# Notebook: a minibinder against a Knr4/Smi1-like domain protein

Target, the Knr4/Smi1-like domain-containing protein from *Paenibacillus glacialis*: MGVSRWLFVDGPVEENIMNTVEKSFGVSFLSDYKECVIKFNGGYPEPNKFDFDNGIQGVFNDLISFTNEDLNIQMFYNFNLDTFTRGIVPFARDPFGNLLCFDYRESKKEPQIIFYNHEESDFVLICNSFTELLGRMYSIEDEEG

Starting minibinder, the first reference: SRYLGFESEEEARRYLMREYEEEARELGLSEEDIREIMEVLERLRPRDFYTYYIYAVKFLLRR

The two are predicted to dock like this:
Amino acid sequence: MGVSRWLFVDGPVEENIMNTVEKSFGVSFLSDYKECVIKFNGGYPEPNKFDFDNGIQGVFNDLISFTNEDLNIQMFYNFNLDTFTRGIVPFARDPFGNLLCFDYRESKKEPQIIFYNHEESDFVLICNSFTELLGRMYSIEDEEG
Amino acid sequence: SRYLGFESEEEARRYLMREYEEEARELGLSEEDIREIMEVLERLRPRDFYTYYIYAVKFLLRR
Repeated sequence: MGVSRWLFVDGPVEENIMNTVEKSFGVSFLSDYKECVIKFNGGYPEPNKFDFDNGIQGVFNDLISFTNEDLNIQMFYNFNLDTFTRGIVPFARDPFGNLLCFDYRESKKEPQIIFYNHEESDFVLICNSFTELLGRMYSIEDEEG
Repeated sequence: SRYLGFESEEEARRYLMREYEEEARELGLSEEDIREIMEVLERLRPRDFYTYYIYAVKFLLRR
């Protein structure tokens, strides 16, 4: 299946804003994520369901906006700076207050995608790349309809 | 029309802001911190309230 469209986009992100955030976090975002954000900053994908390896369903709600003045990717990073291990970068959220994050701790060039469960304060591996994550997305209603 | 299960965005905003203010007070945040949270919520869309709230509260309680 995979993502076919994005809704509620906040607008494009200028490359200098992207570079500023990368410098602030001490990471280099991969091109698949950057290209998506440039077009669909803060967007809600459709379809948006994915499965963890154990078969449990997760939900990708929306990309965390780079440009929303009151709730942006820098703020989510800063809120969690003292509790997350350095190298964990939130980039999306689910509908239940949890975060999808890039995990740069073991690789600066190939971060895995991990899920932060805010109630358990733990991380669970989702998959190995942003492209893989978006390619996994499905909707039960769309497949039946 | 419905918005987050409410009759309107305005109704959702009023209800949720009151709920979060009361919860923040019960959790022991200062009145100053609660005011700061409420000022941010005034500017956010109601669908962003929960995510902002839980991370902001966790941050403020740790300091």

All structures and outcomes below were computed, not measured.

## Helix 3 along F79, G97 and R93

Variant 1 combined L4R, near the binder's start, with F59K in its helix 3. Predicted binding was sharply reduced, and the reference stayed as it was. In the reference, L4 had no lasting contact with the target, while F59 packed against the target's F79. The variant's placement was too uncertain to show new contacts. Exchanging an aromatic ring for a charged lysine beside F79 probably hurt, though L4R may have contributed.

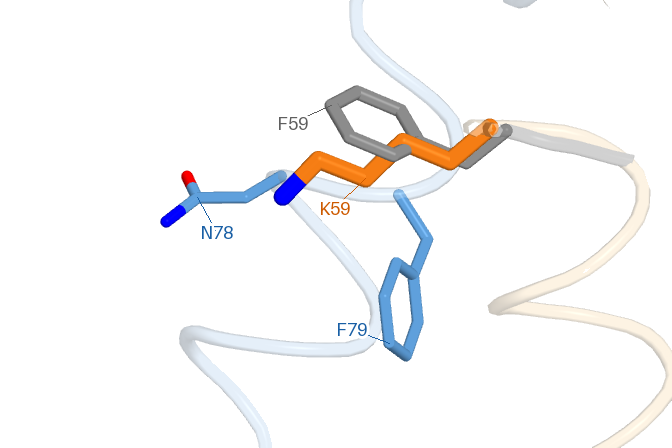
Close-up of F59K laid onto the earlier design's pose, with the old side chain in gray, the new one in orange and target residues N78 and F79 in blue. These views use one predicted model apiece and draw its polar contacts as dashes; the text follows the consensus of the predictions, so the two can differ.

Variant 2 changed R45 to Q in the loop before helix 3 and Y55 to D within that helix. It was far less likely to bind, by the model, so neither change was kept. Y55 had packed against the target's F76, F79, N80, L99 and Y116, and its side chain had hydrogen-bonded to the backbone of G97. R45 sat near the target's R93, a like charge. Aspartate is small and charged, so it probably could not replace the tyrosine's broad contact; the share due to R45Q is unknown.

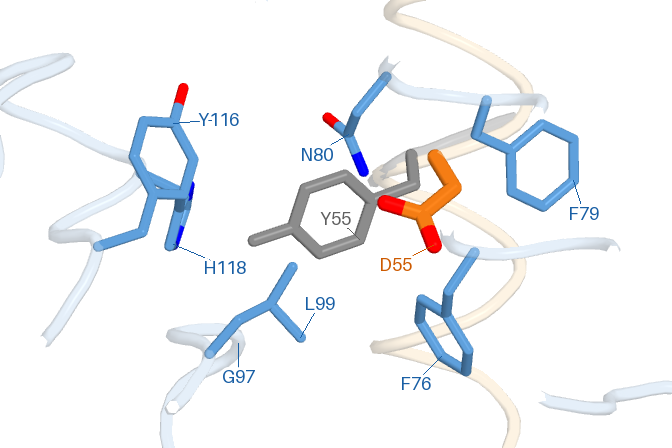
Close-up of Y55D laid onto the earlier design's pose, with target residues F76, F79, N80, G97, L99, Y116 and H118.

Variant 3 carried D48M and I54L, both in helix 3. The pair was computed to be strongly unfavorable, and the reference was retained. D48 had formed a salt bridge with the target's R93 and packed on L71; I54 had packed on G97 and H118. Methionine has no charge to offer R93, which may explain much of the loss. I54L was a milder swap between greasy side chains, but its effect cannot be separated.

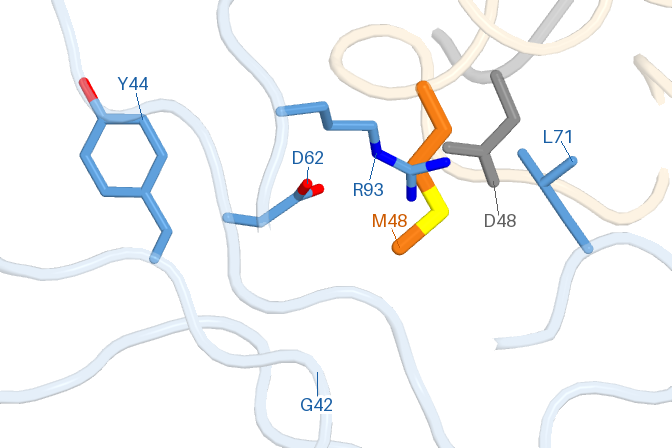
Close-up of D48M, with target residues G42, Y44, D62, L71 and R93.

## The binder's outer positions and the loop before helix 3

Variant 4 joined L4A to R35E in helix 2. The modelled interaction got stronger, and both changes were carried into the new reference. Neither position had a lasting target contact before or after. Elsewhere, the binder's R45 and R47 gained salt bridges with the target's D10, R47 also gained a hydrogen bond to Y44, and I54 lost its packing on G97. How two changes away from the interface led to this is not clear from the contacts.

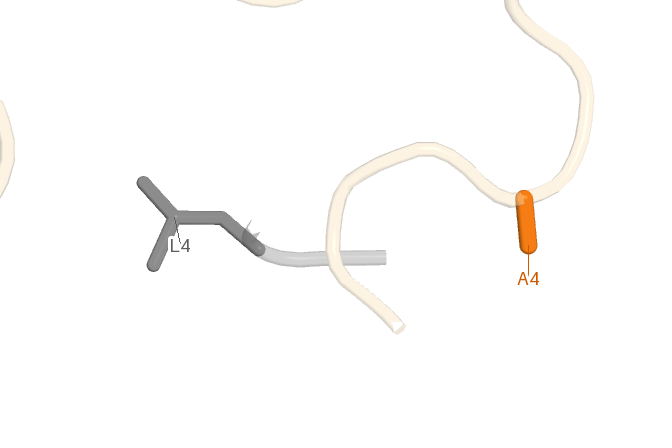
Close-up of L4A with the old binder laid onto the new pose; no target residue is close enough to be drawn.

Variant 5 placed L44Y in the loop and I54T in helix 3. Together they were predicted to be highly deleterious, and the reference did not change. L44 had packed on the target's D70 and I54 on H118, but the new side chains could not be placed reliably. Threonine is smaller and more polar than isoleucine, and tyrosine is much bulkier than leucine, so either change could have disturbed the fit.

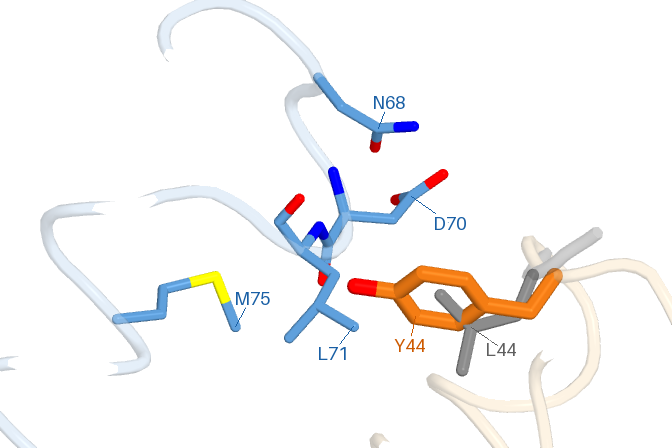
Close-up of L44Y laid onto the earlier design's pose, with target residues N68, D70, L71 and M75.

Variant 6 tried L44I in the loop and R47E near the start of helix 3. Predicted binding was improved, and both changes joined the reference. I44 packed on the target's L71 as well as D70. R47 had bonded to D10 and Y44 but also sat near the like-charged R93; E47 made no lasting contact. R45 exchanged its salt bridge with D10 for a hydrogen bond to Y44, V40 began packing on D70, and Y50 gained a hydrogen bond to H118. Two other hydrogen bonds, from T51 to R93 and from R62 to T83, were lost. Relief of the charge clash at R93 may have helped, but the pair was not separated.

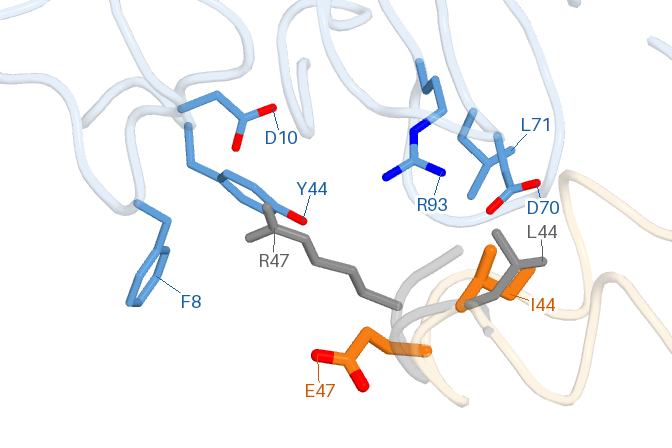
Close-up of R47E and L44I, with target residues F8, D10, Y44, D70, L71 and R93.

## Y52 and the binder's arginines

Variant 7 made two changes in helix 3, Y52F and F59I. The model rated the result far less likely to bind, and the reference stood. Y52 had packed on the target's L71, M75 and F79, and F59 on F79. Phenylalanine keeps the ring of Y52 and loses only its hydroxyl, while isoleucine removes the ring of F59. The contacts do not show which loss mattered more.

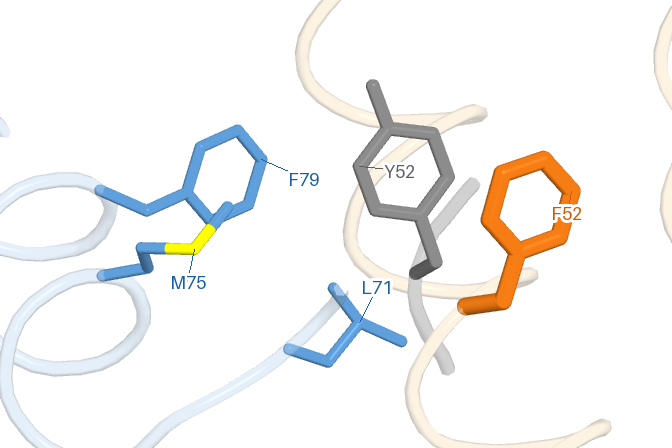
Close-up of Y52F, with target residues L71, M75 and F79.

Variant 8 paired R43Y in helix 2 with R62T near the end of helix 3. This was computed to be very unfavorable, so both arginines remained. R43 had formed a salt bridge with the target's D70, and R62 had packed on T83. Tyrosine cannot supply the positive charge that D70 had been paired with, a likely cost. The shorter, uncharged threonine may have added to it.

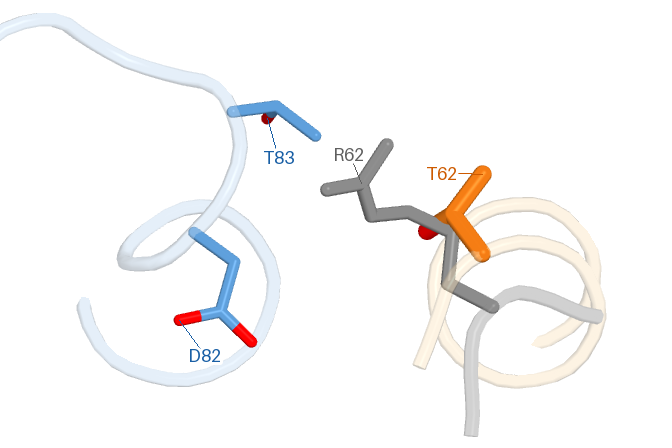
Close-up of R62T laid onto the earlier design's pose, with target residues D82 and T83.

Variant 9 contained R45H and Y52E. The modelled interaction became much weaker, and the reference was unchanged. R45 had hydrogen-bonded to the target's Y44 while lying near R93; Y52 had packed on L71, M75 and F79. Glutamate brings a charge to that largely greasy patch, which is a plausible reason for the loss. R45H could also have played a part.

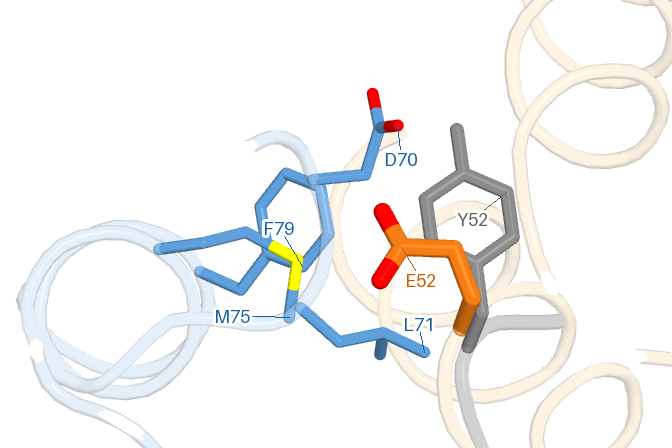
Close-up of Y52E laid onto the earlier design's pose, with target residues D70, L71, M75 and F79.

## From R93 across to H118

Variant 10 altered D48 to N and T51 to V in helix 3. Predicted binding fell steeply, and neither change was carried forward. D48 had paired with the target's R93 and packed on L71, while T51 had packed on F76. Asparagine is close to aspartate in size but lacks its negative charge, so loss of the salt bridge is a likely factor. The effect of T51V remains open.

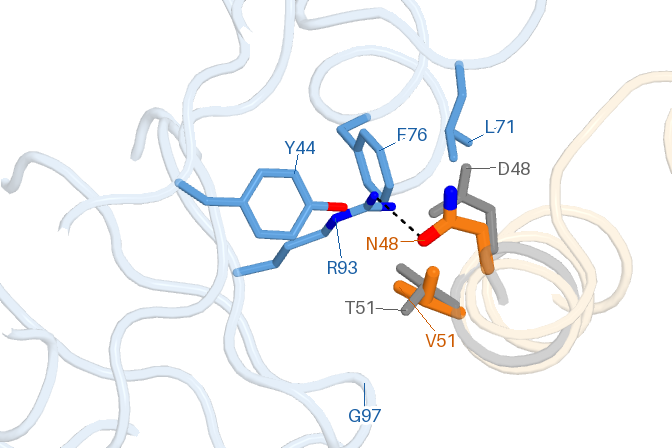
Close-up of T51V and D48N, with target residues Y44, L71, F76, R93 and G97.

Variant 11 combined A56G with F59K, again in helix 3. It was predicted to be strongly deleterious, leaving the reference in place. A56 and F59 had both packed on the target's F79; G56 and K59 made no lasting contact. T51 gained a hydrogen bond to R93, but V40 lost its packing on D70, R45 its hydrogen bond to Y44 and Y50 its packing on H118. Losing greasy surface at F79 probably weakened this end of the interface.

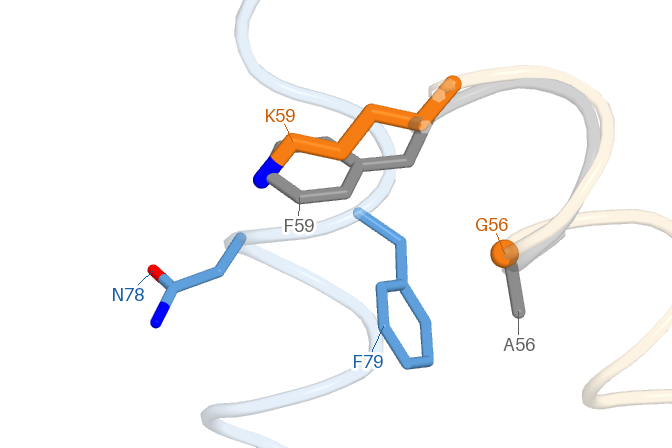
Close-up of F59K and A56G, with target residues N78 and F79.

Variant 12 introduced Y50F and A56M. By the model it was much less likely to bind, and the reference held. F50 still packed on the target's F96, G97 and H118, but the hydrogen bond from Y50 to H118 was gone. M56 still packed on F79, and R62 gained hydrogen bonds to T83 and the backbone of F79. The missing hydroxyl at position 50 is one likely cause; the larger side chain at position 56 may be another.

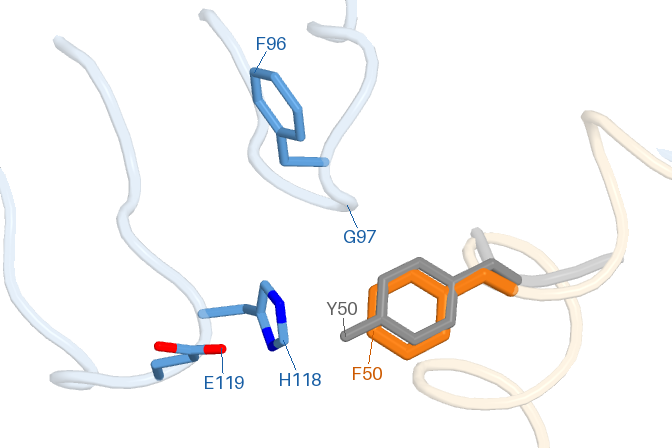
Close-up of Y50F, with target residues F96, G97, H118 and E119.

## The I54 side of helix 3

Variant 13 tested I54L with K58L. The outcome was a large predicted loss, and both original residues were kept. I54 had packed on the target's G97 and H118, whereas K58 had only a marginal contact with Y116. Leucine differs from isoleucine mainly in shape, and K58L removes a positive charge. The contacts alone do not account for so large a drop.

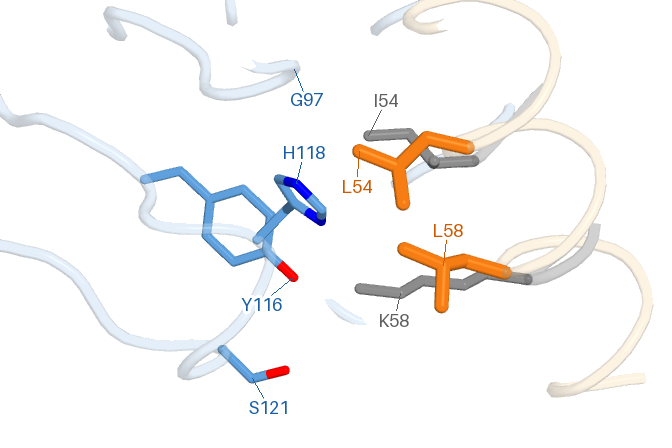
Close-up of K58L and I54L laid onto the earlier design's pose, with target residues G97, Y116, H118 and S121.

Variant 14 swapped I54 for Y and A56 for I. The changes were computed to be markedly unfavorable, and the reference remained. I54 had packed on the target's G97 and H118, and A56 on F79. Both replacements are larger than the residues they displaced, so crowding is a reasonable inference, though the uncertain placement leaves it unconfirmed.

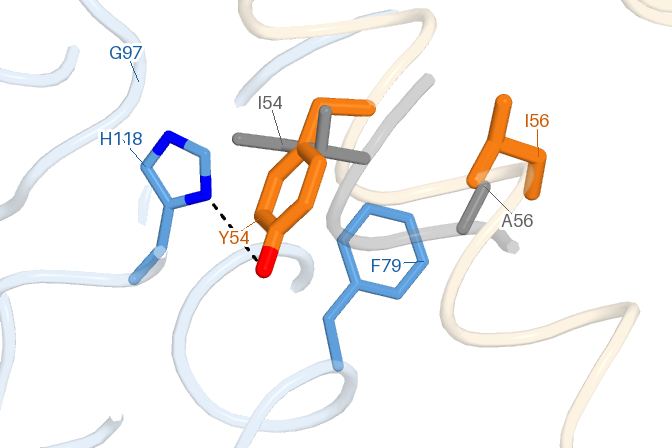
Close-up of I54Y and A56I, with target residues F79, G97 and H118.

Variant 15 brought in R45N and D48E. Predicted binding was greatly reduced, so the reference kept R45 and D48. R45 had hydrogen-bonded to the target's Y44, and D48 had formed its salt bridge with R93 while packing on L71. Glutamate preserves the negative charge but is longer, so charge alone may not be enough at position 48. R45N clouds that reading.

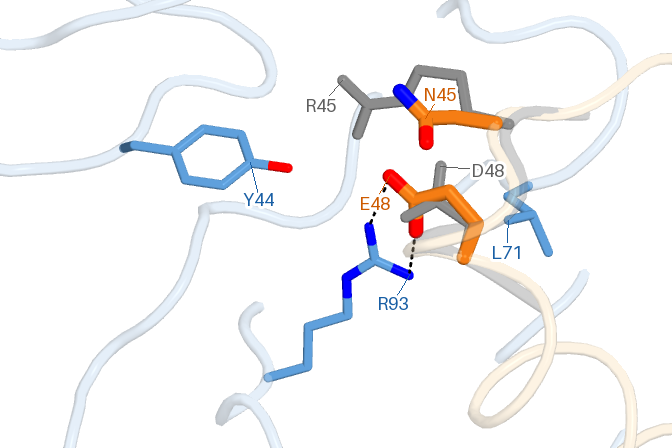
Close-up of D48E and R45N, with target residues Y44, L71 and R93.

## D70, R93 and the end of helix 3

Variant 16 joined R43D in helix 2 to Y55H in helix 3. The model gave a far weaker interaction, and the changes were dropped. R43 had been paired with the target's D70, and Y55 had packed on F76, F79, N80, L99 and Y116 while bonding to the backbone of G97. R43D sets a negative charge near another negative charge, a probable source of repulsion. Y55H also gives up a larger aromatic side chain.

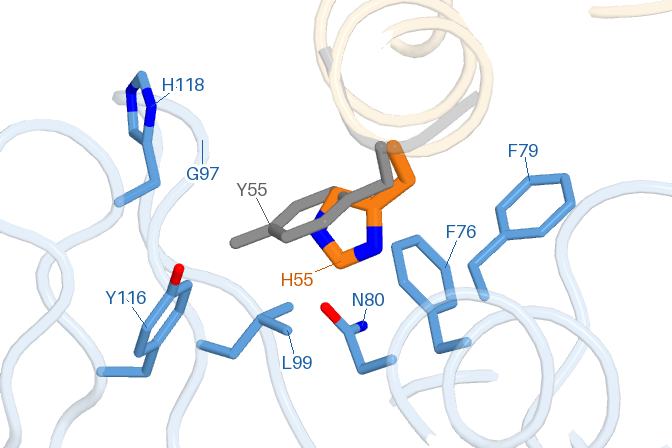
Close-up of Y55H laid onto the earlier design's pose, with target residues F76, F79, N80, G97, L99, Y116 and H118.

Variant 17 held R43E and D48E. It was predicted to be severely deleterious, and the reference was again retained. The target's D70 had been paired with R43, and its R93 with D48. Glutamate at position 43 reverses the charge facing D70, which probably hurt; at position 48 it keeps the charge but adds length.

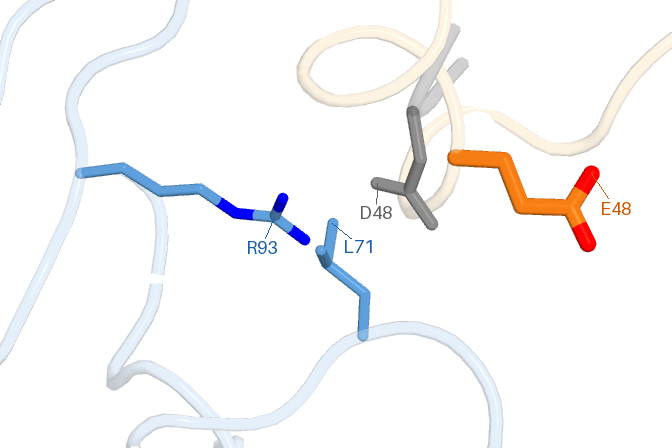
Close-up of D48E, with target residues L71 and R93.

Variant 18 changed neighboring residues in helix 3, F59Y and L60F. The pair was computed to be favorable, and both changes entered the reference. Y59 kept the packing on the target's F79 that F59 had provided, while position 60 had no lasting target contact before or after. R62 gained a hydrogen bond to T83. Keeping an aromatic ring at position 59 fits the result, but the contacts do not show which change brought the gain.

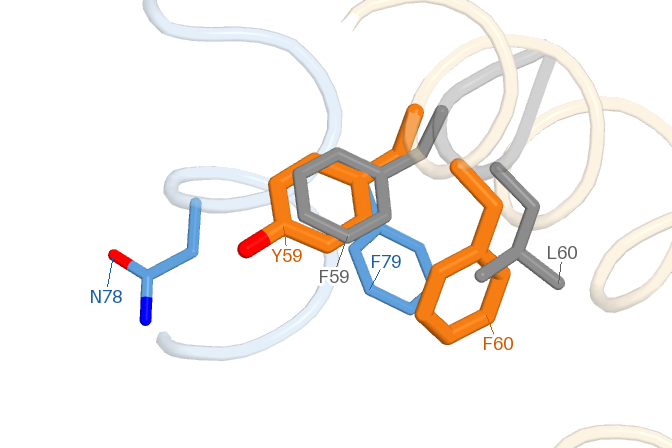
Close-up of F59Y and L60F, with target residues N78 and F79.

## The finished interface

The last reference is the best design overall, carrying L4A, R35E, L44I, R47E, F59Y and L60F. Its predicted binding is far stronger than the starting design's, and its modelled placement is confident.

Final minibinder: SRYAGFESEEEARRYLMREYEEEARELGLSEEDIEEIMEVLERIRPEDFYTYYIYAVKYFLRR

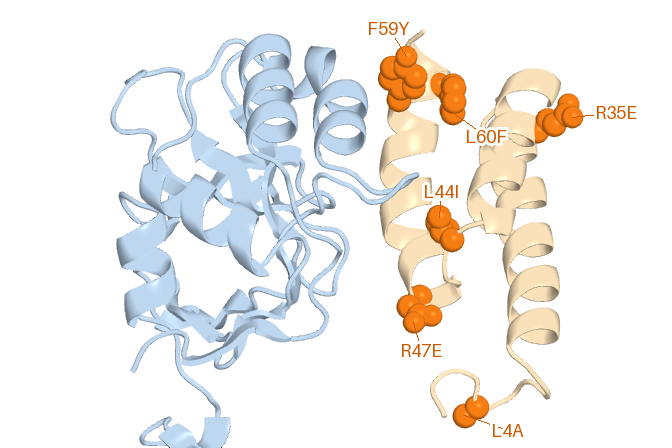
The whole final complex, with the target in pale blue, the binder in pale orange and the side chains that differ from the start shown as orange spheres.

## What this target wants from a binder

The predictions favor a helix 3 that lays aromatic and greasy side chains over the target's F79 and its surroundings. Y52 and Y55 carry much of that contact, and every replacement tried at either came with a large predicted loss. Position 59 appears to need an aromatic ring: F and Y fit, while variants with K or I fared badly. A56 is best left small but not reduced to glycine, and I54 is best left alone.

Charge matters at the edges. The predictions favor a positive R43 facing D70 and a negative D48 facing R93, with aspartate preferred over the longer glutamate. They also favor keeping Y50, which can hydrogen-bond to H118, and R45 and R62. In the loop, isoleucine at position 44 suits D70 and L71, and E47 avoids placing another positive charge near R93.

These lessons keep some doubt, because changes were always made in pairs. The evidence is thinnest for T51, K58 and R62, each changed only once, and for L4A, R35E and L60F, which touch no target residue in the model.